# Mutating a nanobody against LAMTOR5

The target was late endosomal/lysosomal adaptor and MAPK and MTOR activator 5 (LAMTOR5) from Neocallimastigaceae, possibly a single domain of it: MENQFENTIQKYSSMEDVKGILVTDNNGLCLGCKGTINSNKAAYVSSLVNRAQSISLDNSKPTISIETDNTNFLISSENEIMVALAKQKMNN

The starting binder was a nanobody (VHH) of 125 residues: QVQLVESGGGVVQPGRSLRLSCAASGSTSSIYETGWYRQAPGKQRELVASIYISDGGINYADSVKGRFTISRDNSKNTMYLQMNSLKPEDTAVYYCYAGVILDKTSNFLRLRLYWGQGTQVTVSS

Predicted complex (target, then binder):
């Protein structure tokens, strides 16, 4: 469990264009963060995923992509754990 | 494809009120959340108030509860922030924002955040 969690963080933090990672539980508790995402975003991430589940077509927790001017966020969840990635937006 | 136009900022004395407006235009039917953030000099941008569109849920930062009220006029695609009992610590640039659903499938949700240009609120004697 602990090694698998750390391996997941390592894997995503090494991906090209990933500038930040946040891991949280359903209640908004930050389980870890790195790079450009601060732990103070954990509550927003958990709230967004929980709200998105209520509007999903099959009541599953969807993968969420959030586009902003400079950064794209990708949020996915499994087994009560949510991972948010901050990726630098490429203008090409 | 959403444009946000803010108005209502200004300079006021402590204890006074201001009402901010945010008019949305473009593809507004897909907005899932709208609200206000603020950023004071030297501080991070912080949430002030938000409305979740599907259930009308409203959230306020603790520092403004009881003093600020967020509301929406759906017929005008306009959101308001009534700011009462203003304090010097409320001094900031206030930004409205809208979260928009770009695409939705059974297990994927693509969202886009749009921001206004900001309006200055200054509370000083």
């Amino acid at each position: 469990m602990e090694n698998q969690f750390e391996n997941t963080i390592q894997k995503y933090s090494s991906m090209e264009d990933v500038k930040g990672i946040l891991v949280t539980d359903n209640n908004g508790l930050c389980l870890g963060c790195k790079g450009t995402i601060n732990s103070n975003k954990a509550a927003y991430v958990s709230s967004l995923v929980n709200r998105a589940q209520s509007i999903s077509l099959d009541n599953s927790k969807p993968t969420i992509s959030i586009e902003t001017d400079n950064t794209n966020f990708l949020i996915s969840s499994e087994n009560e754990i949510m991972v948010a990635l901050a990726k630098q937006k490429m203008n090409n | 494809q959403v444009q946000l136009v803010e108005s209502g900022g200004g300079v006021v004395q402590p204890g006074r009120s201001l009402r901010l407006s945010c008019a949305a235009s473009g593809s507004t039917s897909s907005i899932y959340e709208t609200g206000w953030y603020r950023q004071a000099p030297g501080k991070q941008r912080e949430l002030v108030a938000s409305i979740y569109i599907s259930d009308g849920g409203i959230n306020y930062a603790d520092s403004v509860k009881g003093r600020f009220t967020i509301s929406r006029d759906n017929s005008k695609n306009t959101m308001y922030l009534q700011m009462n009992s203003l304090k010097p610590e409320d001094t900031a640039v206030y930004y409205c924002y809208a979260g928009v659903i770009l695409d939705k499938t059974s297990n994927f949700l693509r969202l886009r955040l749009y921001w206004g240009q900001g309006t200055q609120v200054t509370v000083s004697s």

The site combined a helical face, including target Y44, L48, R51 and I55, with a strand running from target T63 to E67. A loop carrying target L57 and D58 lay between them. Binder Y32 in CDR1 and Y52 in CDR2 rested on the helical face, while CDR3 paired with the strand through backbone hydrogen bonds.

None of these nanobodies was made or assayed, so every structure and outcome is a prediction. Numbering is sequential along each chain and follows no antibody scheme. Residues belong to the binder unless assigned to the target. Each mutant was built from the best design so far and compared with it, and only improvements were carried forward.

## 1. Y52L and R112Y

Together, Y52L and R112Y were predicted to destabilize the complex. Y52 had lain against target R51, while R112 in CDR3 had touched target E67 and formed a salt bridge with target D69, close to the like charge of target K89. The mutant could not be placed reliably on the target. Losing either the aromatic ring or the salt bridge could have been responsible.

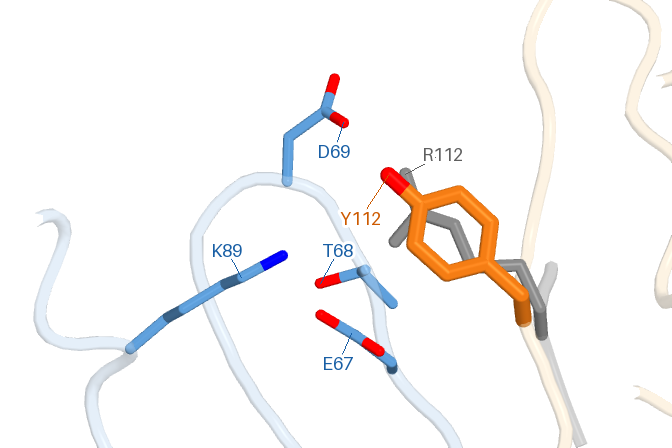
R112Y beside target E67, D69 and K89, with the old side chain in gray, the new one in orange and target residues in blue. Here and below, any dashes link polar atoms that lie close in one sampled model; the text counts only contacts that most of the models share.

## 2. Y32I and S106D

The pair Y32I and S106D was predicted to destabilize the complex. Y32 had rested on target L48, and S106 in CDR3 had skimmed the loop around target D58. No dependable binding geometry emerged. Isoleucine may have fitted poorly, or the new aspartate may have been repelled by target D58.

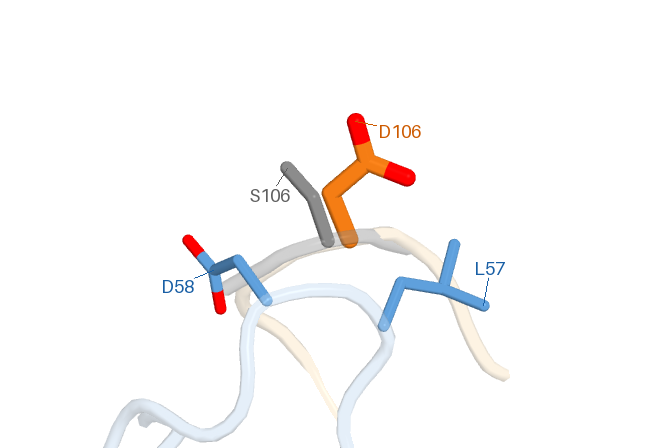
S106D with target L57 and D58.

## 3. L113N

L113N left predicted stability about the same. This CDR3 leucine had contacted target I66 and made a backbone hydrogen bond with target E67, whereas asparagine only grazed target Y44, I66 and E67. The contacts did not explain why that loss was tolerated.

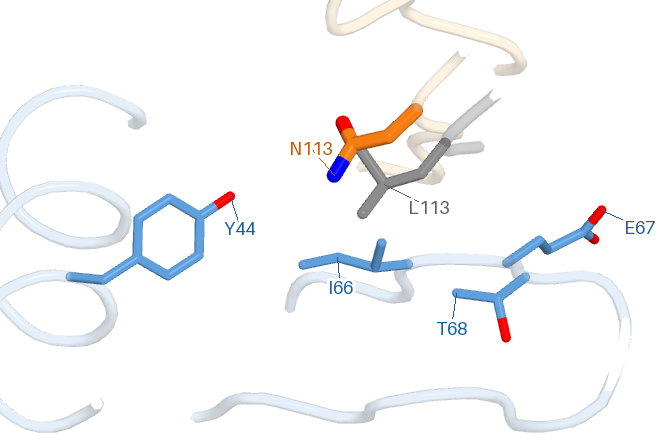
L113N among target Y44, I66, E67 and T68.

## 4. L111I

L111I was predicted neither to stabilize nor to destabilize the complex. Within the paired stretch of CDR3, leucine had nestled against target L48, I64 and I66. Isoleucine kept only the last of these, but retained the backbone bonds to target S65 and E67, and neighboring R110 settled against that same pair. The gains may have offset the losses.

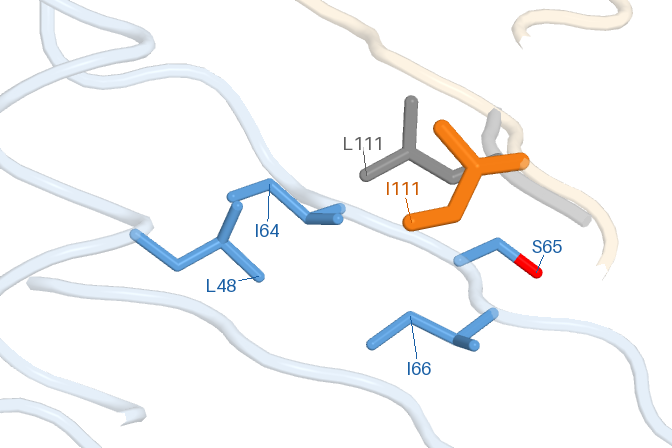
L111I with target L48, I64, S65 and I66.

## 5. Y52W

Y52W was predicted to stabilize the complex. Tyrosine at this CDR2 position had leaned on target R51, and tryptophan kept that contact while also reaching target L48. Its larger ring system probably helped by covering a hydrophobic leucine while still offering a flat face to the arginine. This mutant became the best design so far.

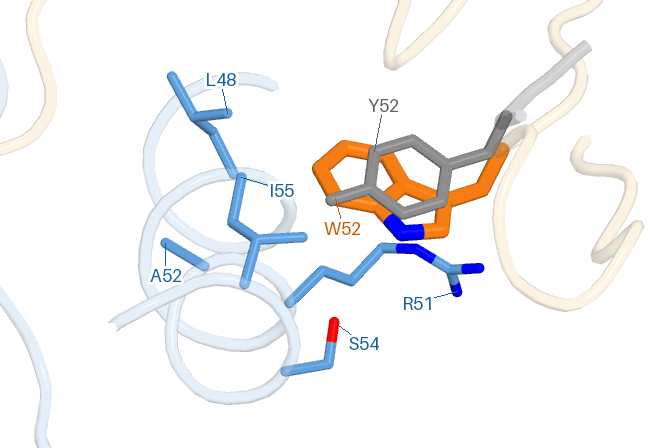
Y52W alongside target L48, R51, A52 and I55.

## 6. E33L

E33L was predicted to destabilize the complex severely. E33 in CDR1 had only brushed target Y44, yet the leucine mutant had no reliable bound position. So light a contact did not account for so large an effect. The glutamate may have had a polar role in supporting the binder's loops.

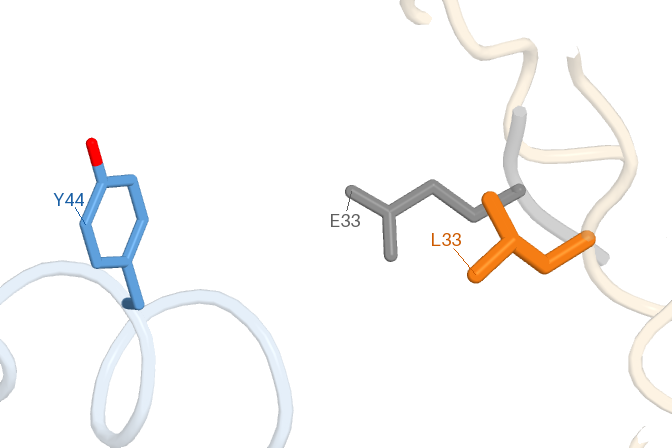
E33L next to target Y44.

## 7. L109R

A large destabilization was predicted for L109R. This CDR3 leucine had sat among target A52, I55, P62 and I64, with its backbone bonded to target T63 and S65. With arginine, no convincing complex emerged. The likely reason was that a long, charged side chain is costly to bury among nonpolar neighbors.

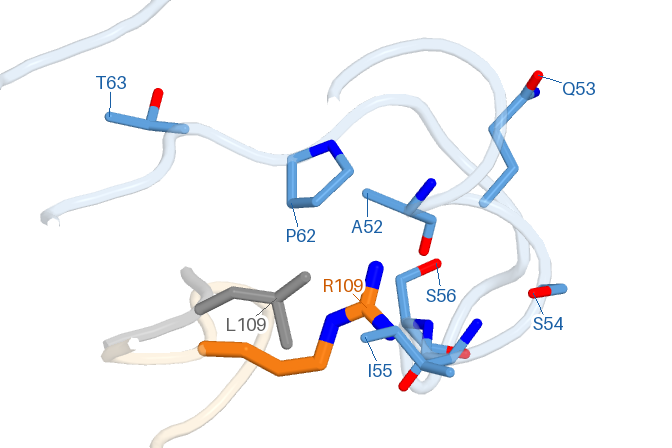
L109R laid onto the earlier design's pose, near target A52, I55, P62 and T63.

## 8. L111H

L111H was predicted to destabilize the complex greatly. Leucine had lain against target I64 and I66, and the histidine mutant could not be positioned with confidence. Since isoleucine had been tolerated, polarity was the more plausible problem: histidine's ring nitrogens need hydrogen-bond partners that these hydrocarbon side chains cannot supply.

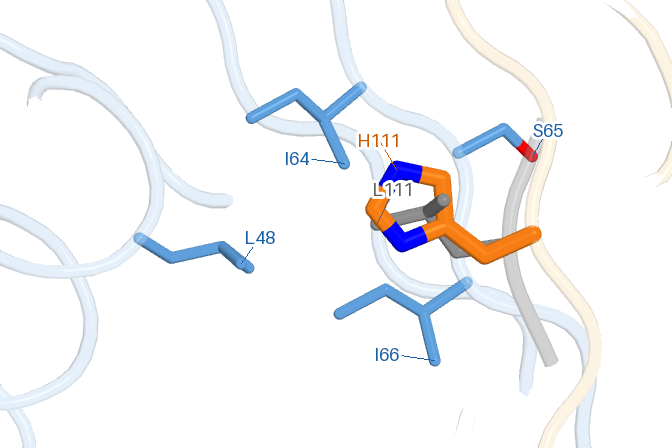
L111H with target L48, I64, S65 and I66.

## 9. Y97F and R112P

Combining Y97F with R112P was predicted to destabilize the complex sharply. Y97, at the base of CDR3, had made no lasting target contact, while R112 had formed salt bridges with target E67 and D69. The mutant's placement was uncertain. Proline was the likelier culprit, because it removes the charge and tends to distort strands, but neither mutation was tried alone.

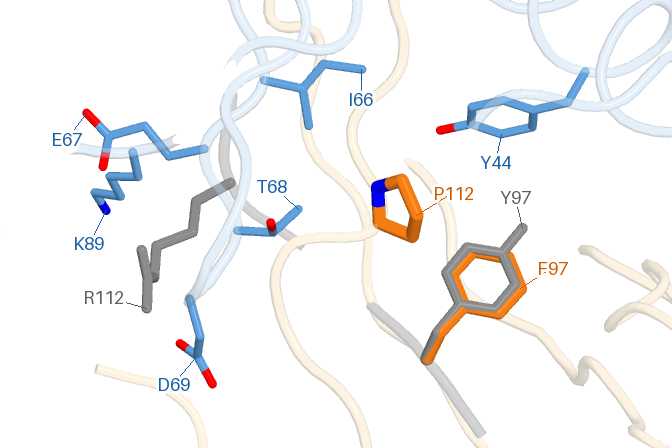
R112P and Y97F laid onto the earlier design's pose, with target Y44, E67, D69 and K89.

## 10. S54L

S54L made no appreciable difference to predicted stability. The CDR2 serine had just reached target S54, whereas leucine settled against target I55. Elsewhere, K104 lost its hydrogen bond to the backbone of target I55, which may have cancelled the hydrophobic gain.

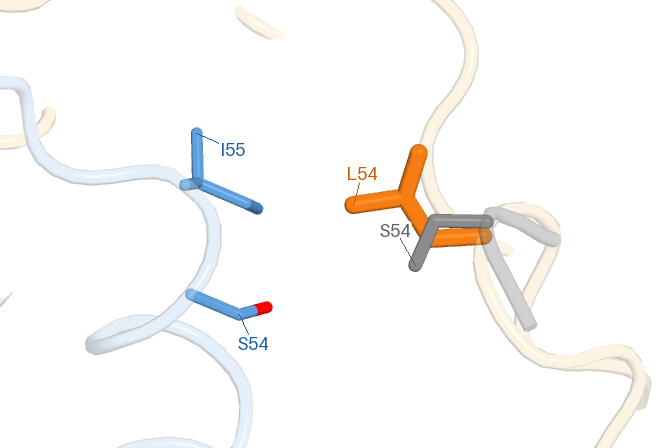
Binder mutation S54L with target S54 and I55.

## 11. L111F

With L111F, the complex was predicted to be about as stable as before. Phenylalanine preserved the contacts with target I64 and I66 and the backbone pairing, although L109 lost its contact with target I64. The position seemed to accept several nonpolar shapes without rewarding extra bulk.

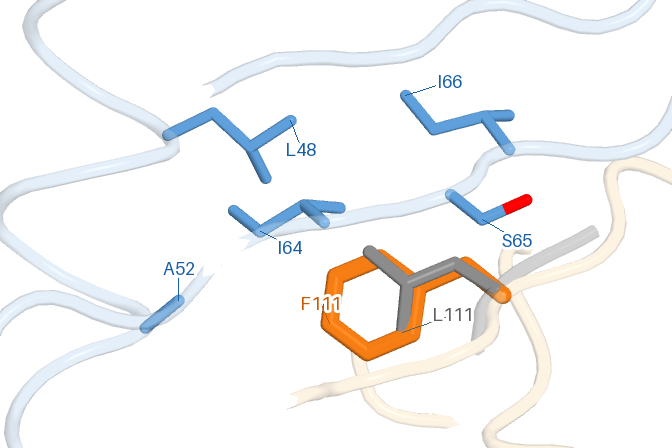
L111F among target L48, A52, I64 and I66.

## 12. Y97H and T105S

Y97H with T105S had little effect on predicted stability. Neither tyrosine nor histidine at position 97 engaged the target consistently, and both threonine and serine at position 105 merely grazed target L57. These CDR3 side chains apparently contributed little direct contact.

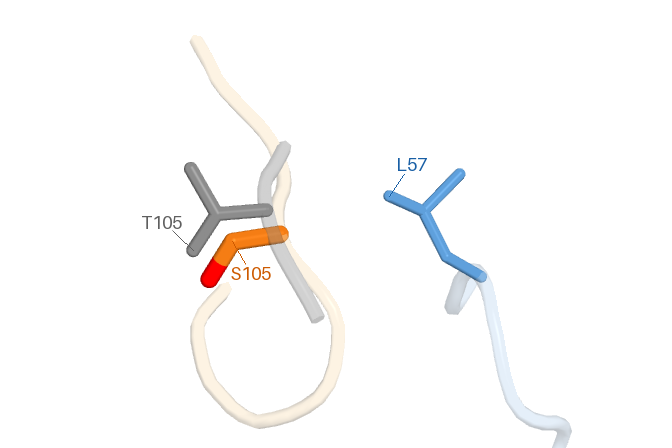
T105S beside target L57.

## 13. E33L and L111F

E33L and L111F together were predicted to destabilize the complex. E33 had lightly touched target Y44 and L111 had contacted target I64 and I66, but the mutant gave no trustworthy arrangement to compare. The single mutants pointed to E33L as the cause. The contacts did not show why the penalty was smaller than for E33L alone.

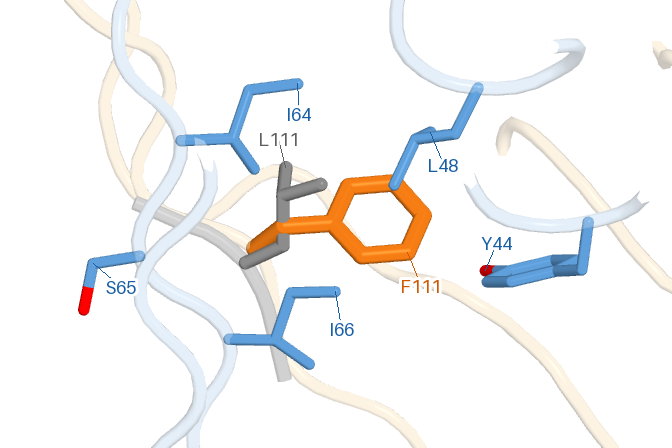
L111F laid onto the earlier design's pose, with target Y44, L48, I64 and I66.

## 14. N107G

N107G was predicted to stabilize the complex. Glycine retained asparagine's backbone bond with target T63 and added a hydrogen bond from its own backbone to target D58. S106 also bonded to target D58, while Y32 and W52 gained contact with target I55. Glycine allows backbone angles that other residues disfavor, which may have let CDR3 fit the target loop more closely. N107G joined Y52W in the best design so far.

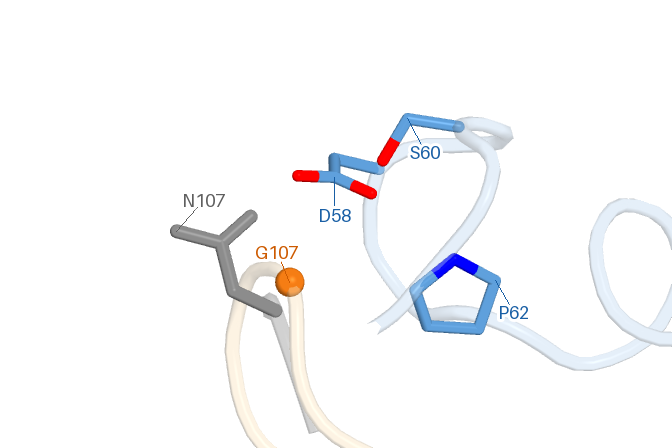
N107G near target D58, S60 and P62.

## 15. Y32F

Predicted stability was essentially unchanged by Y32F. Both rings rested against target I55, suggesting that in this design the contact depended on the aromatic surface and had little need of the hydroxyl.

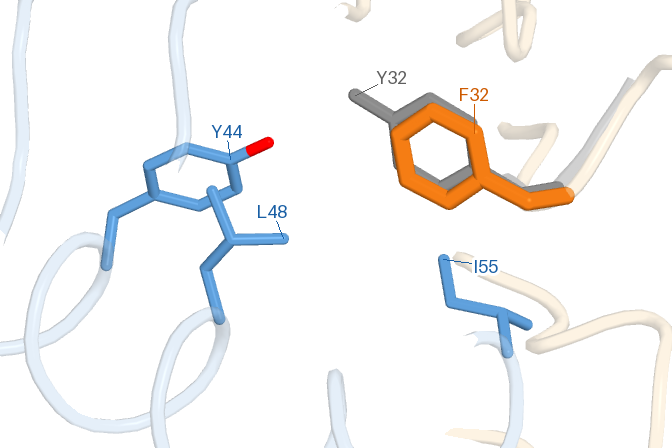
Y32F with target Y44, L48 and I55.

## 16. G107R

G107R was predicted to destabilize the complex. The backbone bond with target T63 survived, but positions 106 and 107 both lost their hydrogen bonds to target D58. Despite its opposite charge, arginine formed no salt bridge with that aspartate. This supported the idea that backbone shape mattered more here than charge.

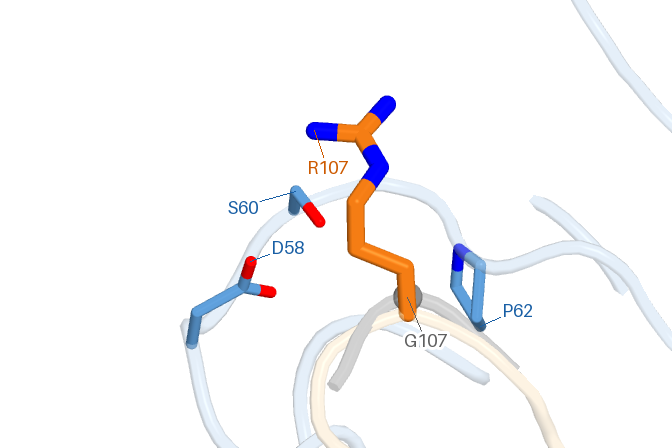
G107R near target D58, S60 and P62.

## 17. R112K

R112K was predicted to leave stability much as it was. Arginine had formed a salt bridge with target D69 while lying near the positive target K89. Lysine stayed against target E67, formed its salt bridge there instead, and no longer came close to target K89. Either positive side chain seemed to suit this acidic patch.

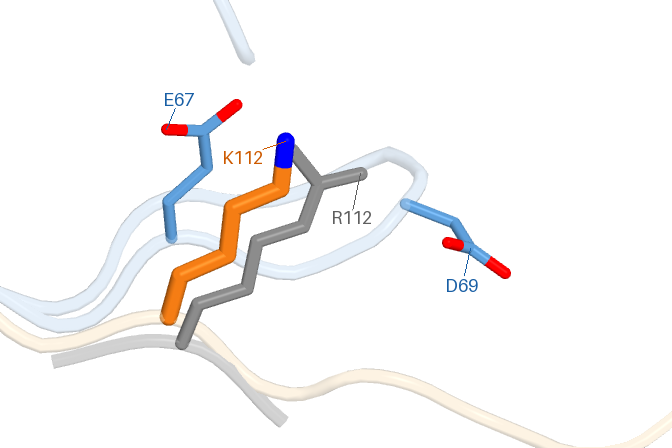
R112K with target E67 and D69.

## 18. S54V and G99L

S54V and G99L were jointly predicted to stabilize the complex. Valine exchanged serine's hydrogen bond to target S54 for packing against target R51 and I55. In CDR3, G99 had made no persistent contact, whereas leucine lightly touched target Y44, L48 and I66.

Nearby, Y32 gained contact with target L48 and R51 and a hydrogen bond to the backbone of target L48, while W52, I101 and L109 lost contact with target I55. A better overall fit to the helical face was a plausible explanation, although neither mutation could be credited alone. Both were carried into the best design so far.

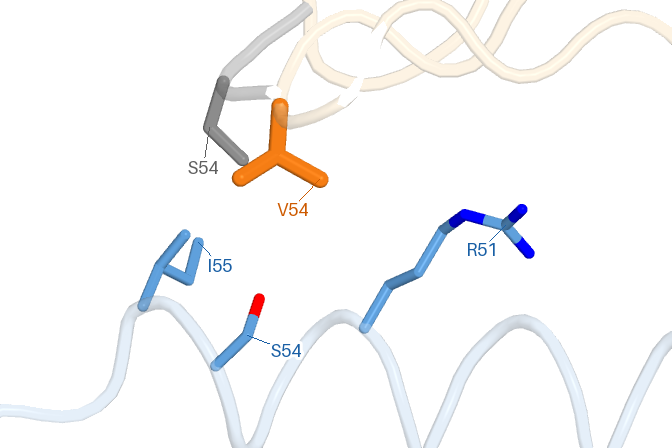
Binder mutation S54V with target R51, S54 and I55.

## 19. L113M

L113M was predicted to be roughly neutral for stability. Like leucine, methionine lay against target T68 and made a backbone hydrogen bond with target E67, consistent with an exchange between nonpolar side chains of similar size.

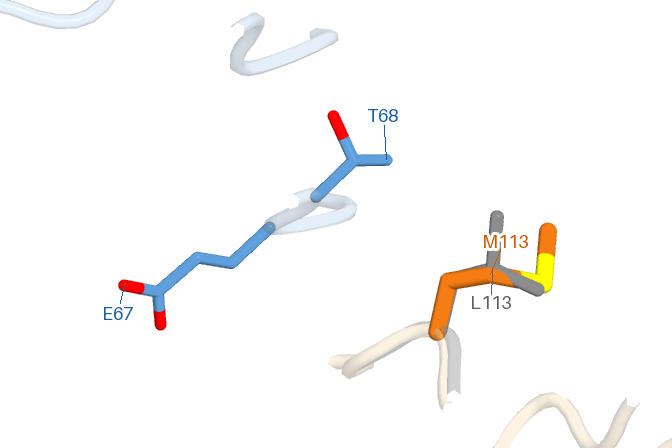
L113M beside target E67 and T68.

## The final design

Mutant 18 was the best design overall. It carried Y52W, S54V, G99L and N107G, and its complex was predicted to be far more stable than the starting one.

Its sequence was: QVQLVESGGGVVQPGRSLRLSCAASGSTSSIYETGWYRQAPGKQRELVASIWIVDGGINYADSVKGRFTISRDNSKNTMYLQMNSLKPEDTAVYYCYALVILDKTSGFLRLRLYWGQGTQVTVSS

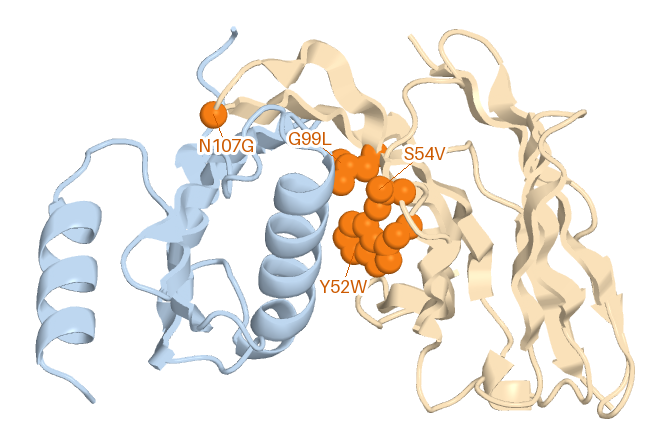
The whole final complex, with the target in pale blue, the binder in pale orange and side chains that differ from the start as orange spheres.

## What this target wants from a binder

The predictions favored a CDR3 whose backbone paired with target T63, S65 and E67 and presented nonpolar side chains at positions 109 and 111. Leucine suited both. Position 111 also accepted isoleucine or phenylalanine, and position 113 tolerated even asparagine. Glycine was preferred at 107, beside target D58, and either arginine or lysine served at 112, near target E67 and D69.

On the helical face, the predictions favored broad aromatic and hydrophobic contact around target L48, R51 and I55. Tryptophan improved on tyrosine at 52, tyrosine and phenylalanine were comparable at 32, and V54 and L99 helped as a pair. In the final model, E33 also hydrogen-bonded to target Y44, and D55 formed a salt bridge with target R51.

The clearest changes to avoid, on these predictions, were arginine at 109, histidine at 111 and leucine at 33, followed by arginine at 107. Proline or tyrosine at 112, aspartate at 106 and loss of the rings at 32 or 52 were also suspect, though each appeared only in a double mutant.